A phenylalanine in a loop near the C-terminus lies among the largely nonpolar residues of this site on the 4Fe4S-binding SPASM domain-containing protein from Eubacteriales. The binder is a nanobody. All structures and binding outcomes here are computed, not measured.

Target sequence: MAYLGNIEYEPDEFGVAVRVKCPLVDTWIDPVDCMENQGNNEAAIPERFKHKQGWQEICKQCPFRDY

Starting nanobody, numbered sequentially along the chain: QLQLVESGGGLVQPGGSLRLSCEASGFPVSLNTVGWYRQAPGKQRELVAYIDSYGGTTYADSVKGRFTISRDNAKNTVYLQMNSLRPEDTAIYYCAKFANIGGVLMVFYWGKGTPVTVSS

This is the structural model for those sequences.
């Protein structure tokens, strides 16, 4: 397993992240879901990512945020 | 809207050749890492090759020397030339757009796939 900042991800033999451990759900997600969440307004983000108090701030500070 | 449209798959005899195309919409292939994965029945999807924005290429060991990835920036298309095909190359081939975040590559978007069958 590997890390980007404090976030664990699973690399393949080429170093490509095939799963990311997302703090919004405390489990592994497909990186495609992470990237889609970053591109959507809040209403379009699936409800499973919105259960934690302060979930918006968690994403804003995530090292996987695409700026 | 991002879109990846694969074409060029089909049935081919062992030792034959195929050229796969991946036409991209919504982003320029020249500024991104784009590549190919494949998935055989009952197996996990595996990386075949990718080409980065500088034109650098990476290949899985199983295809080195037989497959060549390239792109045509004017057509916004990435190609996979597959030579000396073997039955174990039989799979659905998926085009993929990568994201690079903090030096970590990950697949951002998957194409729908194009089937390749290598059989007598």
């Amino acid at each position: 397993m590997a890390y980007l900042g404090n976030i664990e991800y699973e690399p393949d033999e080429f170093g490509v992240a095939v799963r990311v451990k997302c703090p919004l759900v405390d489990t592994w997600i497909d990186p495609v879901d992470c990237m889609e969440n970053q591109g959507n307004n809040e209403a379009a983000i699936p409800e499973r990512f919105k259960h934690k108090q302060g979930w918006q701030e968690i994403c804003k500070q995530c090292p996987f945020r695409d700026y | 809207q991002l879109q990846l449209v694969e074409s060029g798959g089909g049935l081919v005899q062992p030792g034959g050749s195929l050229r796969l195309s991946c036409e991209a919409s919504g982003f320029p292939v020249s500024l991104n890492t784009v590549g190919w994965y494949r998935q055989a029945p009952g197996k996990q999807r595996e990386l075949v090759a990718y080409i980065d924005s500088y034109g650098g290429t990476t290949y899985a060991d199983s295809v080195k020397g037989r497959f060549t990835i390239s792109r045509d920036n004017a057509k916004n298309t990435v190609y996979l030339q597959m030579n000396s095909l073997r039955p174990e190359d039989t799979a659905i081939y998926y085009c993929a757009k990568f994201a690079n975040i903090g030096g970590v590559l990950m697949v951002f978007y998957w194409g729908k796939g194009t089937p390749v069958t290598v059989s007598s």

The binder's CDR3 makes most of the contacts, including those with that phenylalanine, target Phe64. Framework Leu47 and CDR2 Thr58 rest against target Phe14.

## A99L/I101Y

In CDR3, Ala99 grazes target Met35, while Ile101 lies against target Met35, Phe64 and Asp66. If A99L/I101Y is applied to the starting design, predicted binding drops sharply. No reliable complex emerges, perhaps because the larger side chains crowd this patch.

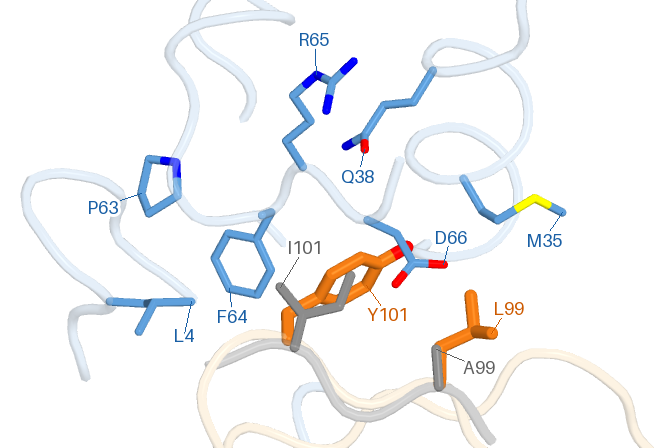
A99L/I101Y near target Met35, Phe64 and Asp66, with old side chains gray, new ones orange and target residues blue. Throughout, dashed lines are the polar contacts of just the one model drawn; the text counts only contacts that most of the models share.

## T58W/F98V

Binder Thr58 meets target Phe14, and CDR3 Phe98 covers target Val16. According to the prediction, T58W/F98V makes the starting design much worse at holding the target. Its placement is uncertain; tryptophan may be too bulky, or valine too short to replace the ring.

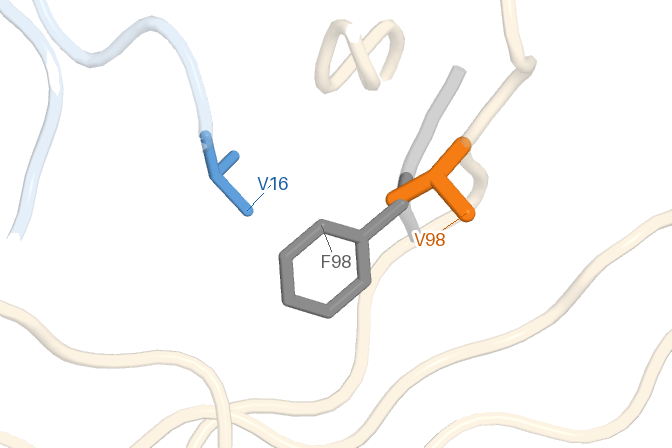
F98V beside target Val16.

## I101P/F108Y

Binder Ile101 touches target Met35, Phe64 and Asp66, and CDR3 Phe108 also meets that methionine. Predicted binding under I101P/F108Y is improved, and this variant becomes the current lead. Pro101 keeps target Phe64 and Asp66 but leaves Met35, which binder Tyr108 and now Ala99 press against. Proline may stiffen the loop in a useful shape, though its effect cannot be separated from the tyrosine's.

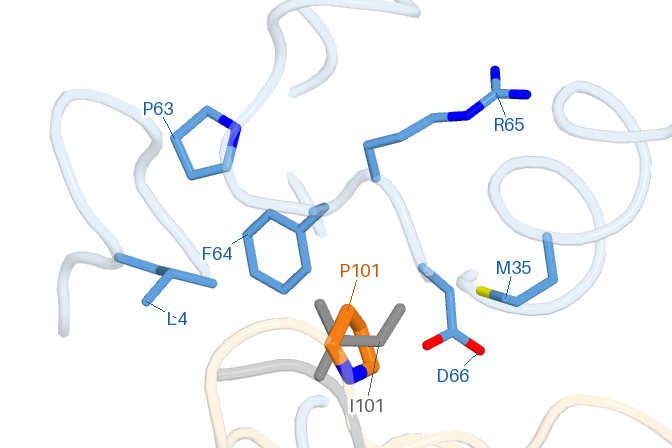
I101P near target Met35, Phe64 and Asp66.

## V104T/L105H

In the lead's CDR3, Val104 contacts target Leu4, Tyr9 and Phe64. Its neighbor Leu105 touches target Val16 and forms a backbone-to-backbone hydrogen bond with target Ala17. With V104T/L105H applied, computed binding falls steeply. No dependable pose results, plausibly because both mutations bring polar groups into nonpolar contacts.

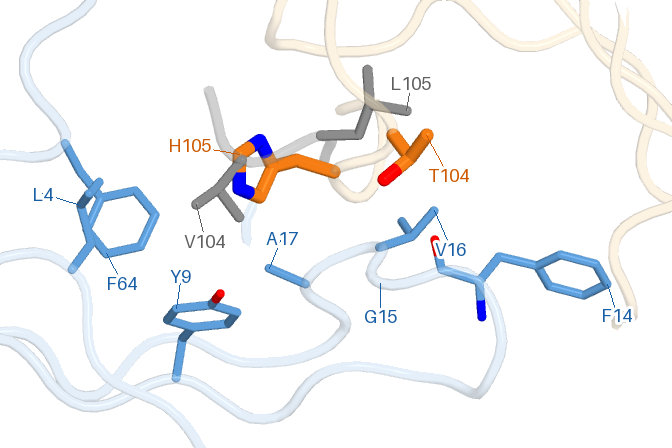
V104T/L105H laid onto the earlier design's pose, near target Leu4, Tyr9, Val16 and Ala17.

## V104T/L105Y

Threonine again replaces binder Val104 beside target Leu4, Tyr9 and Phe64, while tyrosine replaces Leu105 on target Val16. The prediction makes this binder far worse at holding the target. The aromatic ring does not restore a credible complex, and the shared threonine could contribute to both losses.

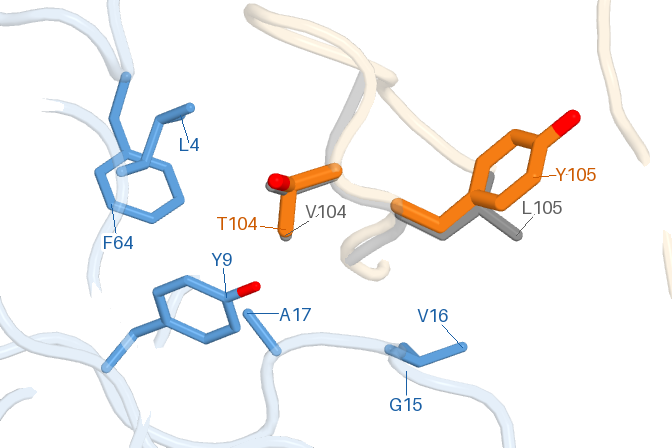
V104T/L105Y near target Leu4, Tyr9 and Val16.

## L105I/V107M

Binder Leu105 sits at target Val16 and Ala17, while Val107 only brushes Pro31 and Val32 on the target's helix. Modelled binding under L105I/V107M is severely impaired. The pose is unresolved although both residues stay hydrophobic, suggesting that shape matters: isoleucine branches nearer the backbone, and methionine is longer than valine.

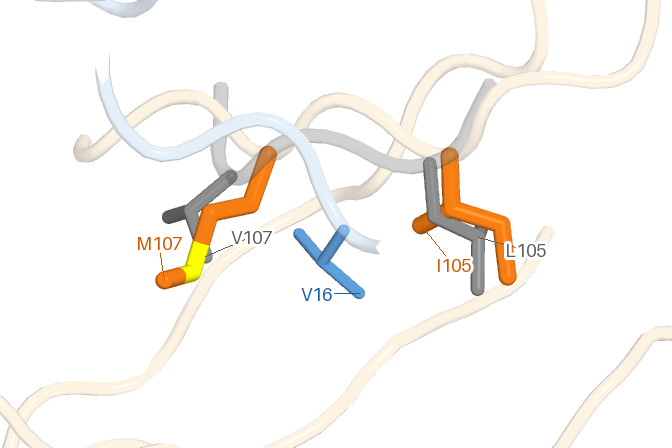
L105I/V107M with target Val16.

## P101W/G102W

Binder Pro101 rests on target Phe64 and Asp66, and Gly102 skims target Leu4 and Pro63. If P101W/G102W is applied, binding is expected to go far down. No convincing arrangement is found. Two large rings may not fit, or the loop may need different backbone geometry.

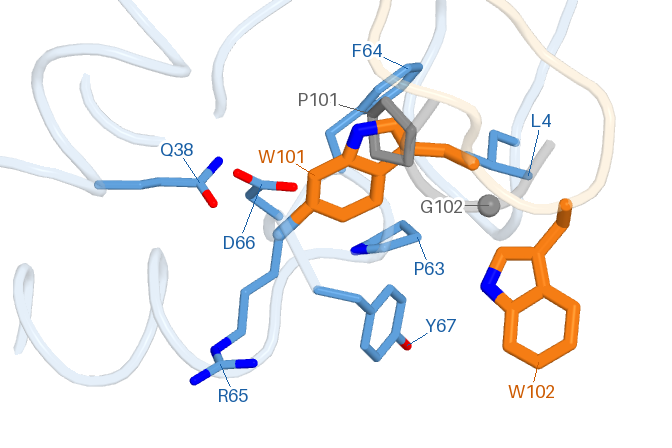
P101W/G102W near target Leu4, Pro63, Phe64 and Asp66.

## Y59F/V104Y/Y108H

CDR2 Tyr59 hardly reaches target Phe14; Val104 meets target Leu4, Tyr9 and Phe64; Tyr108 meets target Met35. According to the prediction, Y59F/V104Y/Y108H greatly weakens the binder's hold. The new contacts cannot be trusted. Crowding by tyrosine in valine's place is one possible cause.

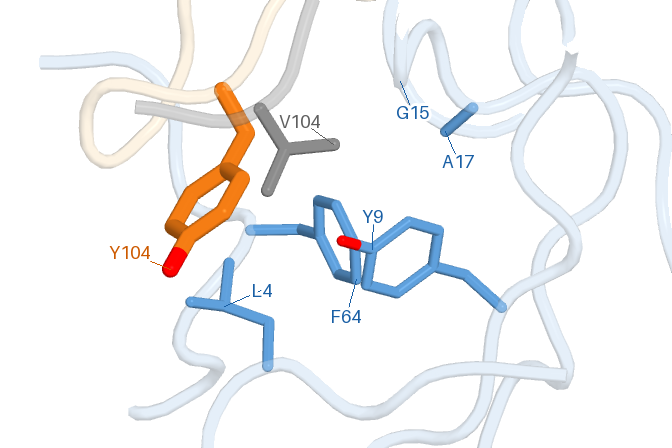
V104Y near target Leu4, Tyr9 and Phe64.

## T58S/Y108L

Binder Thr58 and Tyr108 contact target Phe14 and Met35, respectively. Predicted binding under T58S/Y108L is heavily impaired. Both replacements keep their partners, and binder Val107 and Trp110 gain target Val32, but Ala99 loses target Met35. That loss, or the missing threonine methyl, may matter, though the contacts do not explain so large a drop.

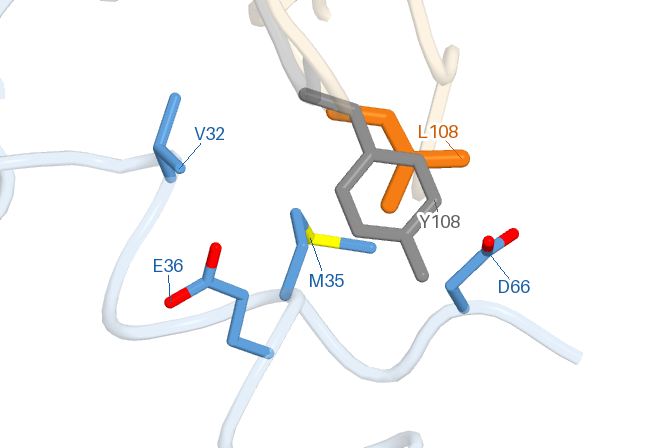
Y108L near target Val32 and Met35.

## A99H/M106R

Binder Ala99 touches target Met35, and CDR3 Met106 nestles among target Pro31, Met35 and Phe64. With A99H/M106R applied, computed binding plunges. The binder has no reliable placement. Arginine's charge is probably costly in these nonpolar surroundings, and histidine adds bulk.

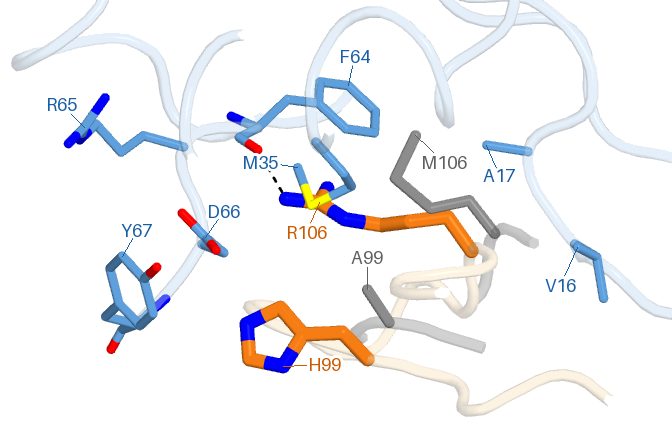
A99H/M106R near target Met35, Phe64 and Asp66.

## Y59F/A99H/Y108N

Binder Tyr59 grazes target Phe14, while Ala99 and Tyr108 share target Met35. In the prediction, Y59F/A99H/Y108N leaves the binder much worse at holding the target. Phe59 and Asn108 keep their predecessors' contacts. His99 leaves target Met35 and hydrogen-bonds to target Asp66, against which binder Pro101 no longer packs. The new bond apparently fails to repay the lost packing.

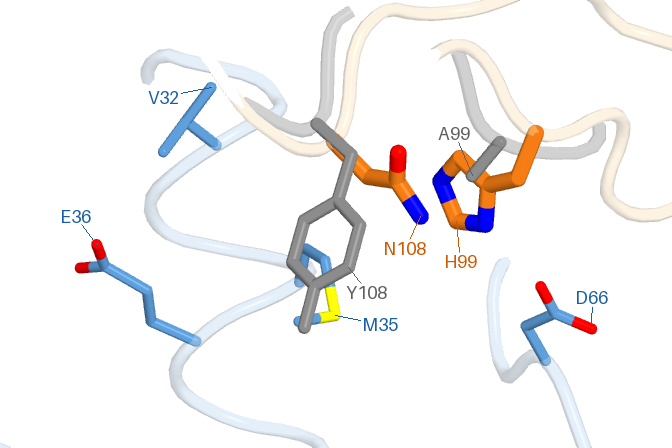
A99H/Y108N near target Met35 and Asp66.

## Y59N/F98Y

Binder Tyr59 is at the edge of target Phe14, and Phe98 lies on target Val16. Modelled binding under Y59N/F98Y is impaired, though less than in the earlier losses. The contacts are unchanged and offer no explanation; an added hydroxyl near the target's valine is one possibility.

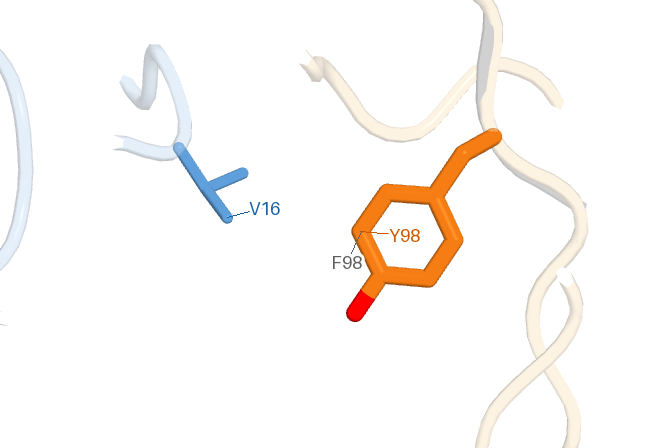
F98Y beside target Val16.

## M106W/V107M

Binder Met106 contacts target Pro31, Met35 and Phe64, while Val107 skims target Pro31 and Val32. If M106W/V107M is applied, predicted binding drops steeply. No clear pose remains. A rigid indole may not fit where flexible methionine does, although V107M could also be responsible.

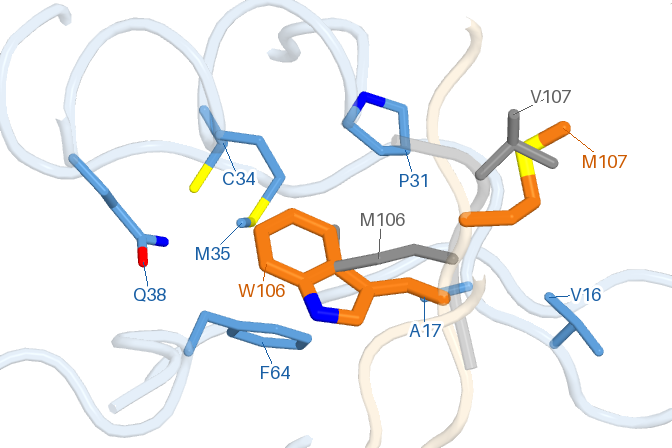
M106W/V107M near target Pro31, Met35 and Phe64.

## G102M/L105W

Binder Gly102 brushes target Leu4 and Pro63, and Leu105 lies along target Val16 and Ala17. According to the prediction, G102M/L105W makes the hold far weaker. The complex is poorly defined, possibly because tryptophan displaces the backbone that bonds to target Ala17.

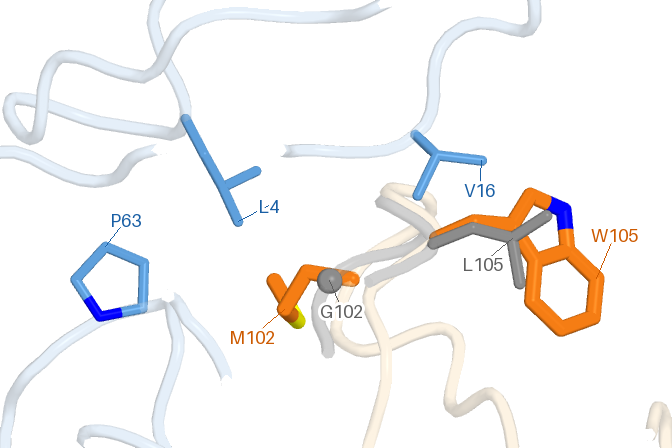
G102M/L105W near target Leu4, Val16 and Pro63.

## T58V/G102R/Y108S

Binder Thr58 meets target Phe14, Gly102 scarcely reaches target Leu4 and Pro63, and Tyr108 meets target Met35. Predicted binding under T58V/G102R/Y108S is improved, and all three mutations join the current lead. Val58 and Ser108 keep those partners, Arg102 packs against target Leu4 and Pro63, and binder Val104 loses target Phe64. Valine, with a methyl in place of threonine's hydroxyl, may suit the aromatic ring, while arginine's long aliphatic stem may supply packing that glycine cannot. No mutation can be credited alone.

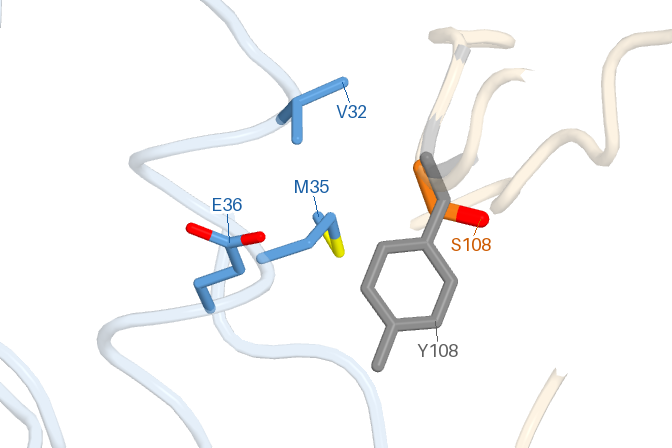
Y108S near target Val32, Met35 and Glu36.

## L105G/M106I

In the current lead, Leu105 holds target Val16 and Ala17, and Met106 touches target Pro31, Cys34, Met35 and Phe64. With L105G/M106I applied, computed binding falls sharply. No trustworthy pose appears. Glycine removes a side chain and likely loosens the loop, while isoleucine may lack methionine's reach.

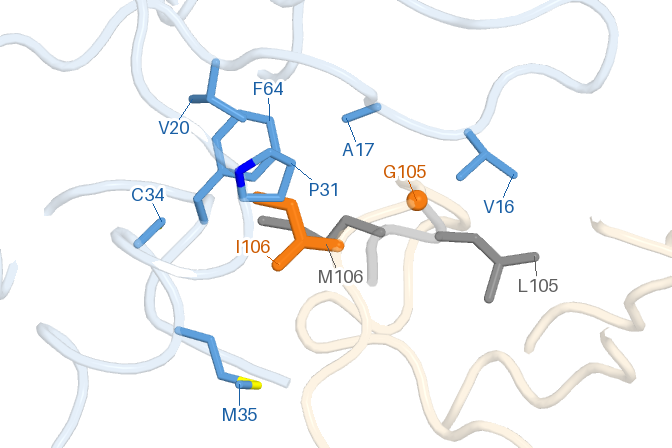
L105G/M106I near target Val16, Pro31, Cys34, Met35 and Phe64.

## F98Y/M106V/S108F

Binder Phe98 covers target Val16, Met106 lies between the target's helix and Phe64, and Ser108 touches target Met35. Modelled binding under F98Y/M106V/S108F is severely impaired. The placement is again uncertain. Since the starting design accommodates Phe108 and an earlier Tyr98 variant keeps its contacts, shortening Met106 is a plausible but unproven cause.

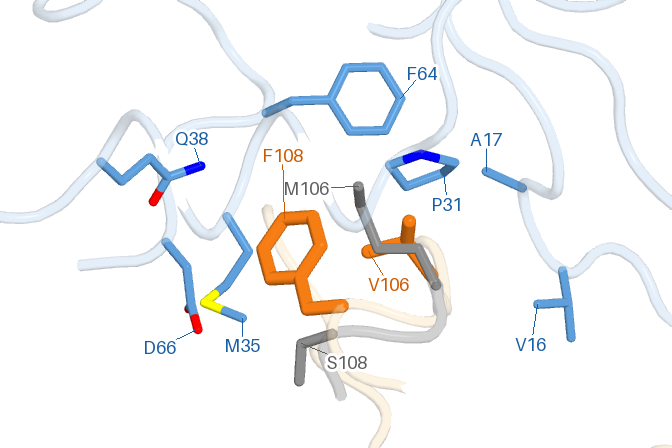
M106V/S108F near target Pro31, Met35 and Phe64.

## The resulting design

The best design of the series carries T58V/I101P/G102R/F108S relative to the start. It is predicted to bind far better than the start, with moderate confidence in the modelled interface.

Final sequence: QLQLVESGGGLVQPGGSLRLSCEASGFPVSLNTVGWYRQAPGKQRELVAYIDSYGGTVYADSVKGRFTISRDNAKNTVYLQMNSLRPEDTAIYYCAKFANPRGVLMVSYWGKGTPVTVSS

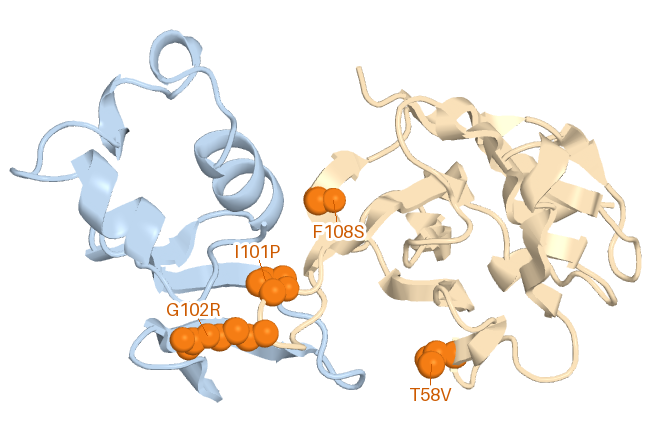
The whole final complex, with the target pale blue, the binder pale orange and the side chains changed by T58V/I101P/G102R/F108S as orange spheres.

The predictions favor a nonpolar CDR3 core: Phe98 and Leu105 on target Val16, Val104 on target Leu4 and Tyr9, and a long, flexible Met106 between the target's helix and Phe64. Binder Leu105 also supplies the backbone bond to target Ala17. Every variant that alters this core fares worse, although each carries more than one mutation.

Around the core, they favor a small Ala99 at target Met35, Pro101 at target Phe64 and Asp66, a long Arg102 across target Leu4 and Pro63, and aliphatic Leu47 and Val58 at target Phe14. Binder position 108 touches target Met35 with varied side chains and need not be aromatic. The predictions argue against enlarging position 99, putting large rings at 58, 101 or 104 to 106, and making the core smaller, more polar or charged.